Biochemist: The target is an oxidoreductase from Pirellulaceae, or possibly one domain of it: MNSLQLRSATRERNRCSYWDYYVDDRRLADVLDVGDFIPPIGWLGSVTELHFLSMLLRAADGDLSGNRAPLFVCAECADYGCGVLSCNIDRTYEGIVWRDFGMQTDYDDELIVDDRYRDRIYTFDPTEYYRTFSGHYDLAKSGG

The starting design is a 78-residue minibinder: GKKTKEEKIYEKVLKIMKKKLRIAKEQGKPDKYEELKKAIKNGGKDVKKLIEYAKDFLSKHNEFLLYVVEKLEEELNQ

Predicted structure:
């Protein structure tokens, strides 16, 4: 089982505080080399953030072509037309699985798969996964 | 009617640039807004010019979208 944590971070360029994914104690953004894209958690206002968290919790369908969930969005606007790193999120016998990572926009169905993402699969304990994102859902709902 | 490859590529690059323009306006970023407005105007209806000005803007503002436009340019030249 992979471990999952959200850790507080700050994007220096616009002083945006957000919550960042750590998988097996490594910053996922660094592992996947997503550049200046950040998770859509902690900076977007309640309504928008709750929608993103609902997709991560599998309480809503993914917004992106292929029923894919956004993991990293444009740090300036979160608009999918500025780029998004997405994945499939599945519940399996083994746990909650993140797989098939890729970059896309909402202008077409093209998925851009870098060699860094091609075969990456993370499997999380469902109890830890739901506790983590439900905690942040409740935080976002209460206004912070 | 079928759109040509050139027309499809032009429309996609224009959509990218116009969305960035709308976002810059909504976020109150006048320098970026004016830069985008000029890039769109200078590209006009010429796909190669629009791509060139789009790449110039995106090289400074969004490396992923630069990559997307570069791939469209490669497709155009096939």
């Amino acid at each position: 089982m992979n471990s999952l944590q959200l850790r507080s971070a700050t994007r220096e360029r616009n002083r945006c505080s957000y919550w960042d994914y750590y998988v097996d104690d490594r910053r996922l953004a660094d592992v996947l080399d997503v550049g200046d894209f950040i998770p859509p958690i902690g900076w977007l206002g309640s309504v928008t953030e709750l929608h993103f968290l609902s997709m991560l919790l599998r309480a809503a369908d993914g917004d992106l072509s292929g029923n894919r969930a956004p993991l990293f969005v444009c740090a300036e606007c979160a608009d999918y037309g500025c780029g998004v790193l997405s994945c499939n999120i599945d519940r399996t016998y083994e746990g909650i699985v993140w797989r098939d990572f890729g970059m896309q926009t909402d202008y077409d169905d093209e998925l851009i798969v870098d060699d860094r993402y091609r075969d990456r699969i993370y499997t999380f304990d469902p109890t830890e996964y739901y506790r983590t994102f439900s905690g942040h859902y409740d935080l976002a709902k209460s206004g912070g | 009617g079928k759109k040509t490859k050139e027309e499809k590529i032009y429309e996609k690059v224009l959509k990218i640039m116009k969305k960035k323009l709308r976002i810059a306006k909504e976020q109150g970023k006048p320098d970026k807004y004016e830069e985008l407005k000029k890039a769109i105007k200078n590209g006009g209806k010429d796909v190669k010019k629009l791509i060139e000005y789009a790449k110039d803007f995106l090289s400074k503002h969004n490396e992923f979208l630069l990559y997307v436009v570069e791939k469209l340019e490669e497709e155009l030249n096939q």

Structural biologist: All the structures and outcomes here are computed, with each effect judged at a predicted interface and none measured.

Biochemist: What does Q27V do in the first round?

Structural biologist: The design is predicted to bind much more weakly. Gln27, in the binder's first helix, hydrogen bonds to the backbone of the target's Glu76. Valine has no polar group to make that bond, which may explain the loss, though the variant's placement is too uncertain to say what it touches. The starting design remains the current lead.

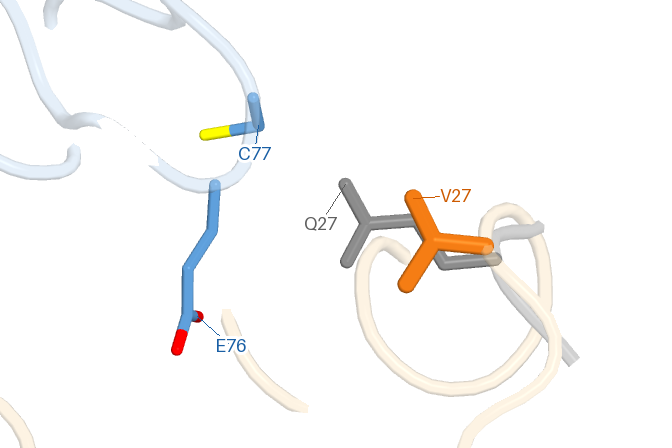
Q27V beside the target's Glu76 and Cys77, with the old side chain in gray, the new one in orange and target residues in blue. Only one of the repeated predictions is pictured each time, with dashes for its possible hydrogen bonds; the text follows the consensus of the predictions, so the two can differ.

Biochemist: How about F64L, in the fourth helix?

Structural biologist: Predicted affinity falls steeply. The binder's Phe64 nestles among the target's Phe37, Gly83, Met103, Gln104, Thr105 and Ile112. Leucine is hydrophobic too, but smaller and without a flat ring, so it probably cannot cover that surface. No reliable binding arrangement emerges for it.

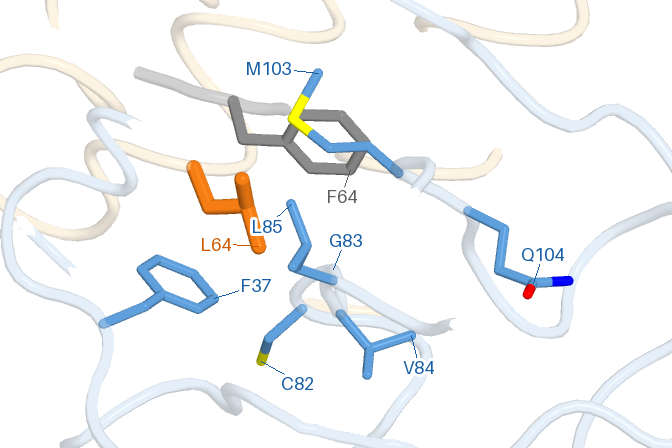
F64L with target residues including Phe37, Gly83, Met103 and Gln104.

Biochemist: Back in the first helix, what comes of K12A?

Structural biologist: That variant is predicted to bind far more weakly. The binder's Lys12 forms a salt bridge with Asp108 in a target loop. Alanine has neither the charge nor the reach for it, a likely cause of the drop, although the new complex is not modelled with confidence.

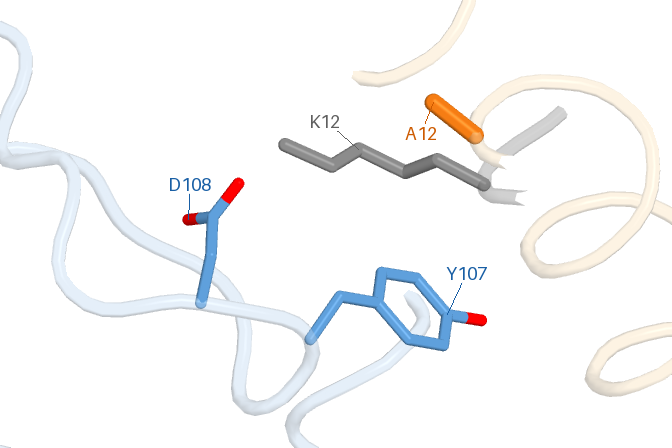
K12A near the target's Tyr107 and Asp108.

Biochemist: And I23W?

Structural biologist: It brings a large fall in predicted affinity. Ile23, also in the binder's first helix, rests against the target's Cys77 and Asp79. Tryptophan's double ring may be too bulky to sit there, but with no dependable placement for the variant, crowding is only an inference.

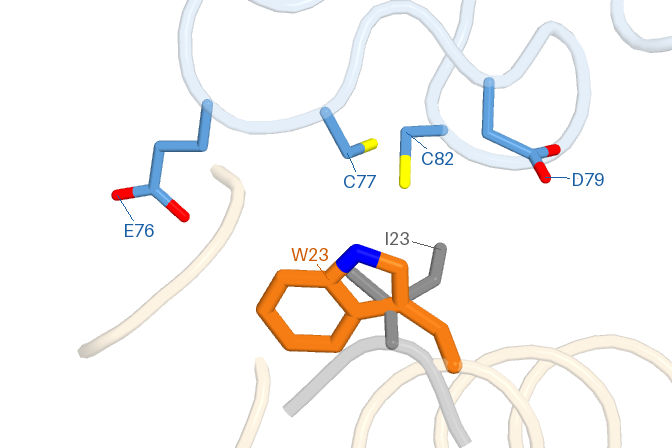
I23W with the target's Glu76, Cys77, Asp79 and Cys82.

Biochemist: The next replacement is L65F. How does it fare?

Structural biologist: Predicted binding is much weaker. Leu65, in the binder's fourth helix, leans on Cys82 in a target helix. Phenylalanine keeps the nonpolar character but is larger and more rigid, which suggests that shape matters here. Where the ring would settle is unclear.

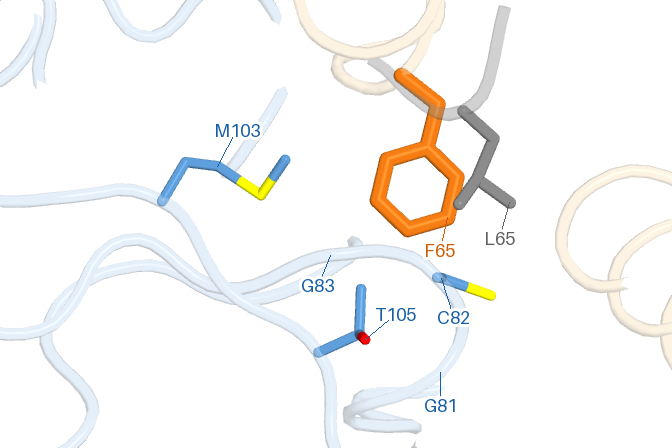
L65F among target residues including Gly81, Cys82 and Gly83.

Biochemist: What happens with K12V?

Structural biologist: Predicted affinity falls, though less severely than with alanine. Valine likewise cannot preserve the salt bridge to the target's Asp108, so both results fit a need for positive charge. Neither variant is placed reliably, and the contacts do not explain why valine costs less.

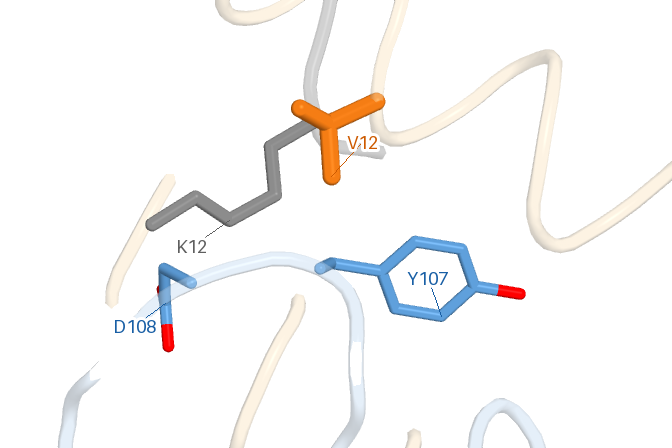
K12V beside the target's Tyr107 and Asp108.

Biochemist: What about L65S?

Structural biologist: The design is predicted to bind far more weakly, with its position on the target unresolved. Serine is small and polar, and presumably gives up leucine's nonpolar contact with the target's Cys82. Together with phenylalanine, it points to a preference for a medium-sized aliphatic side chain.

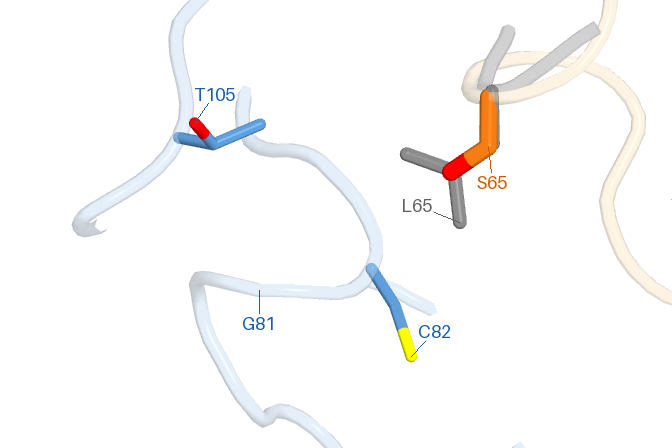
L65S with the target's Gly81, Cys82 and Thr105.

Biochemist: Where does I23T leave things?

Structural biologist: Predicted affinity drops sharply. Threonine branches close to the backbone like isoleucine, but it is shorter and carries a hydroxyl. It may offer too little nonpolar surface to the target's Cys77 and Asp79, though the model is too uncertain to show this.

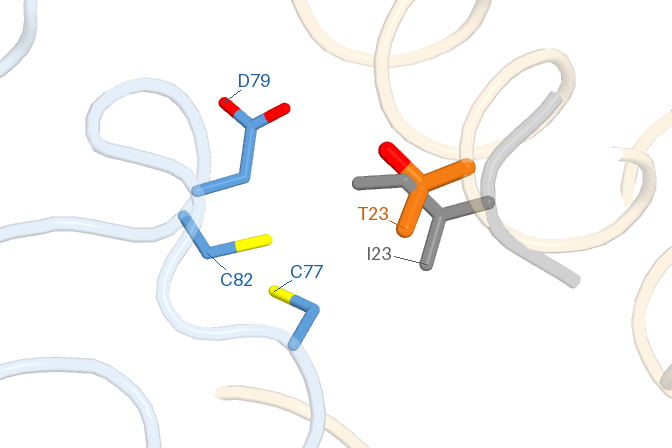
I23T near the target's Cys77, Asp79 and Cys82.

Biochemist: And N62M, in the loop before the fourth helix?

Structural biologist: Much weaker binding is predicted. The binder's Asn62 hydrogen bonds to the backbone of the target's Cys82. Methionine is longer and lacks the amide, so the loss of that bond is a plausible reason. Its own contacts cannot be read with any confidence.

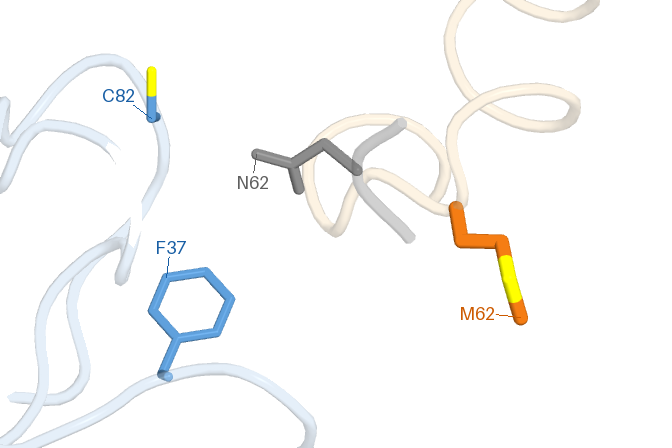
N62M laid onto the earlier design's pose, with the target's Phe37 and Cys82.

Biochemist: What is the outcome of I23V?

Structural biologist: It is predicted to bind more weakly, though the loss is smaller than with threonine or tryptophan. Valine stays nonpolar and branched but is a carbon short, perhaps loosening the fit against the target's Cys77 and Asp79. Its placement is also doubtful, but the series suggests that both size and hydrophobicity count.

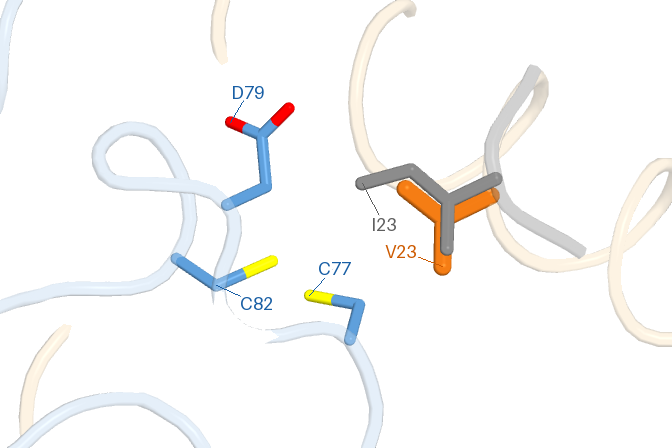
I23V alongside the target's Cys77, Asp79 and Cys82.

Biochemist: How does F64R turn out?

Structural biologist: Predicted affinity falls a long way, and no trustworthy complex emerges. Arginine would bring a flexible, charged side chain to the surface around the target's Phe37, Met103 and Ile112, where shedding water is probably costly. Since leucine also falls short, the aromatic ring itself seems to matter.

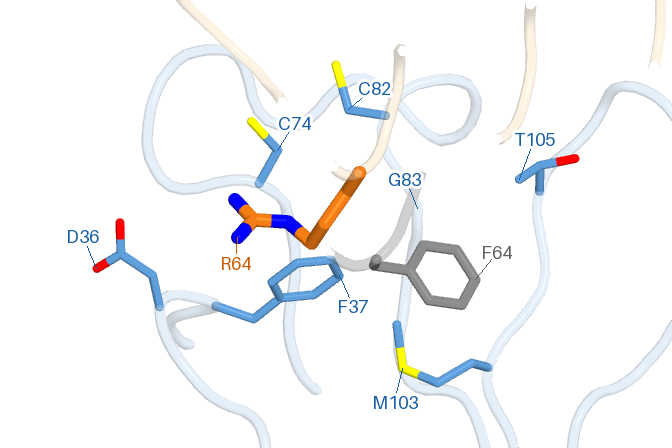
F64R surrounded by target residues including Asp36, Phe37, Met103 and Thr105.

Biochemist: A turn further along that helix, what does Y67R do?

Structural biologist: The variant is predicted to bind more weakly. The binder's Tyr67 lies against the target's Ile112, and arginine is probably a poorer partner for that hydrocarbon side chain. The target has aspartates nearby, but the prediction is too unsure to establish any pairing with them. The starting design is still the current lead.

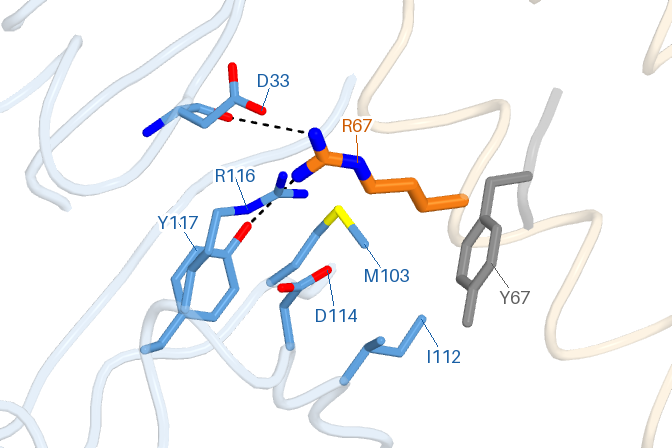
Y67R with target residues including Asp33, Met103, Ile112 and Asp114.

Biochemist: What about K19R, in the first helix?

Structural biologist: This design is predicted to bind much more tightly. The binder's Lys19 forms salt bridges with the target's Asp79 and Asp106, and presses against Asp79, Gly81 and Tyr107. Arg19 keeps both salt bridges and the packing with Gly81 and Tyr107. With the same partners, the contacts alone do not explain so large a gain. Arginine's broad, flat guanidinium group offers more hydrogen bond donors, and may span the aspartates better. K19R is carried forward into the current lead.

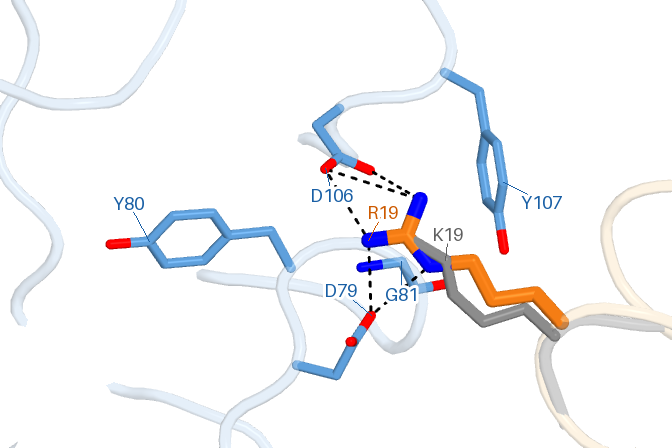
K19R with the target's Asp79, Tyr80, Gly81, Asp106 and Tyr107.

Biochemist: With Arg19 in place, what does Q27V do?

Structural biologist: Predicted affinity falls relative to the current lead. The hydrogen bond from the binder's Gln27 to the backbone of the target's Glu76 disappears, and Val27 makes no lasting contact with the target. The penalty is milder than before, perhaps because Arg19 steadies the complex, but both rounds favor glutamine, and it stays.

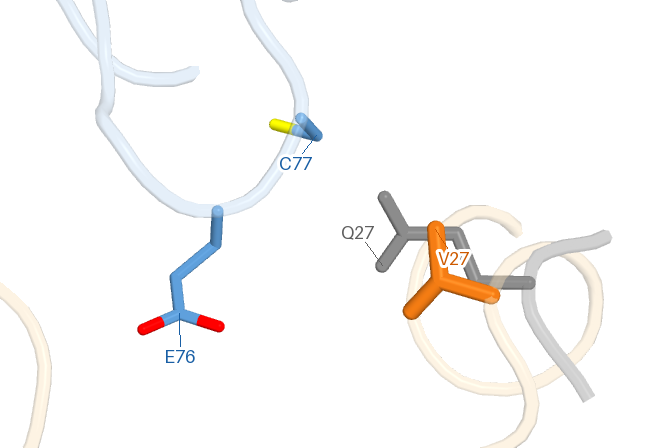
Q27V next to the target's Glu76 and Cys77.

Biochemist: And K20Q?

Structural biologist: Tighter binding is predicted. Lys20, in the binder's first helix, lies against the target's Cys82, whereas Gln20 hydrogen bonds to the backbone of the target's Gly81. A neutral amide is well suited to pairing with exposed backbone, and that bond may be worth more than the contact it replaces. K20Q joins K19R in the current lead.

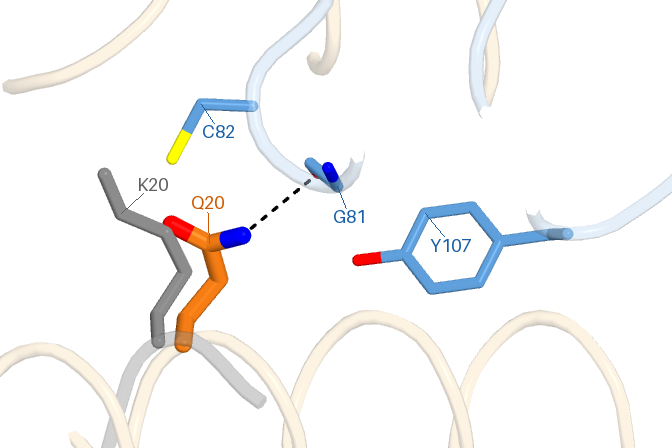
K20Q with the target's Gly81, Cys82 and Tyr107.

Biochemist: What comes of F57H, in the third helix?

Structural biologist: Predicted affinity rises. Neither phenylalanine nor histidine at binder position 57 keeps in contact with the target, so the effect looks indirect. Elsewhere, the binder's Gln20 gains a hydrogen bond to the target's Tyr107, while a salt bridge between the binder's Lys71 and the target's Glu110 is lost. The smaller, more polar ring may shift how the helices sit together, but the contacts do not settle the cause. F57H is kept.

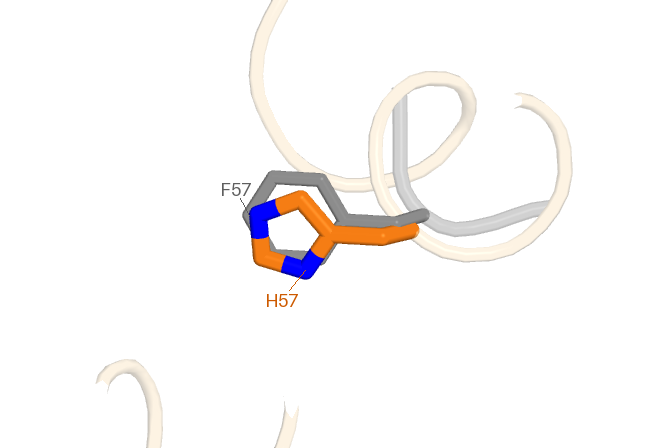
F57H, with no target residue close enough to be drawn.

Biochemist: Which design is best overall?

Structural biologist: The one carrying K19R/K20Q/F57H. It is predicted to bind much more tightly than the starting design, and its interface is modelled with confidence.

Its sequence is: GKKTKEEKIYEKVLKIMKRQLRIAKEQGKPDKYEELKKAIKNGGKDVKKLIEYAKDHLSKHNEFLLYVVEKLEEELNQ

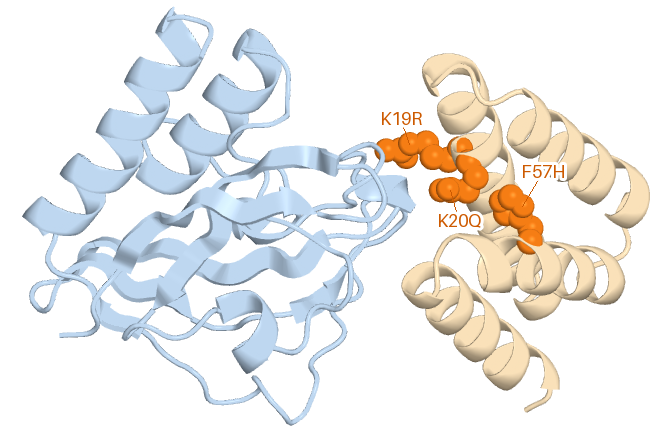
The whole final complex, with the target in pale blue, the binder in pale orange and the side chains that differ from the start as orange spheres.

Biochemist: So what does this target want from a binder?

Structural biologist: The predictions favor positive charges on the binder's first helix, facing the target's acidic loops: arginine at position 19 for Asp79 and Asp106, and lysine at 12 for Asp108. The binder's Lys29 also pairs with the target's Glu76, and its Lys15 and Ile16 rest on the target's Tyr107, although those positions go untested.

They favor amides where the target offers its backbone: the binder's Gln20 for Gly81, Gln27 for Glu76 and Asn62 for Cys82. Gln20 also reaches the target's Tyr107 in the design with histidine at 57, which is favored despite lying away from the interface.

The nonpolar contacts appear to need closely matched shapes. The binder's Phe64 covers the patch around the target's Phe37, Met103 and Ile112, with Tyr67 also against Ile112, while its Ile23 fits against Cys77 and Asp79, and its Leu65 against Cys82.

The predictions argue against small uncharged residues at binder position 12, hydrophobic replacements for the amides at 27 and 62, bulkier or smaller side chains at 23 and 65, and leucine at 64. Even on this acidic target, arginine is favored where it replaces the lysine between aspartates, and disfavored where it displaces an aromatic ring at 64 or 67.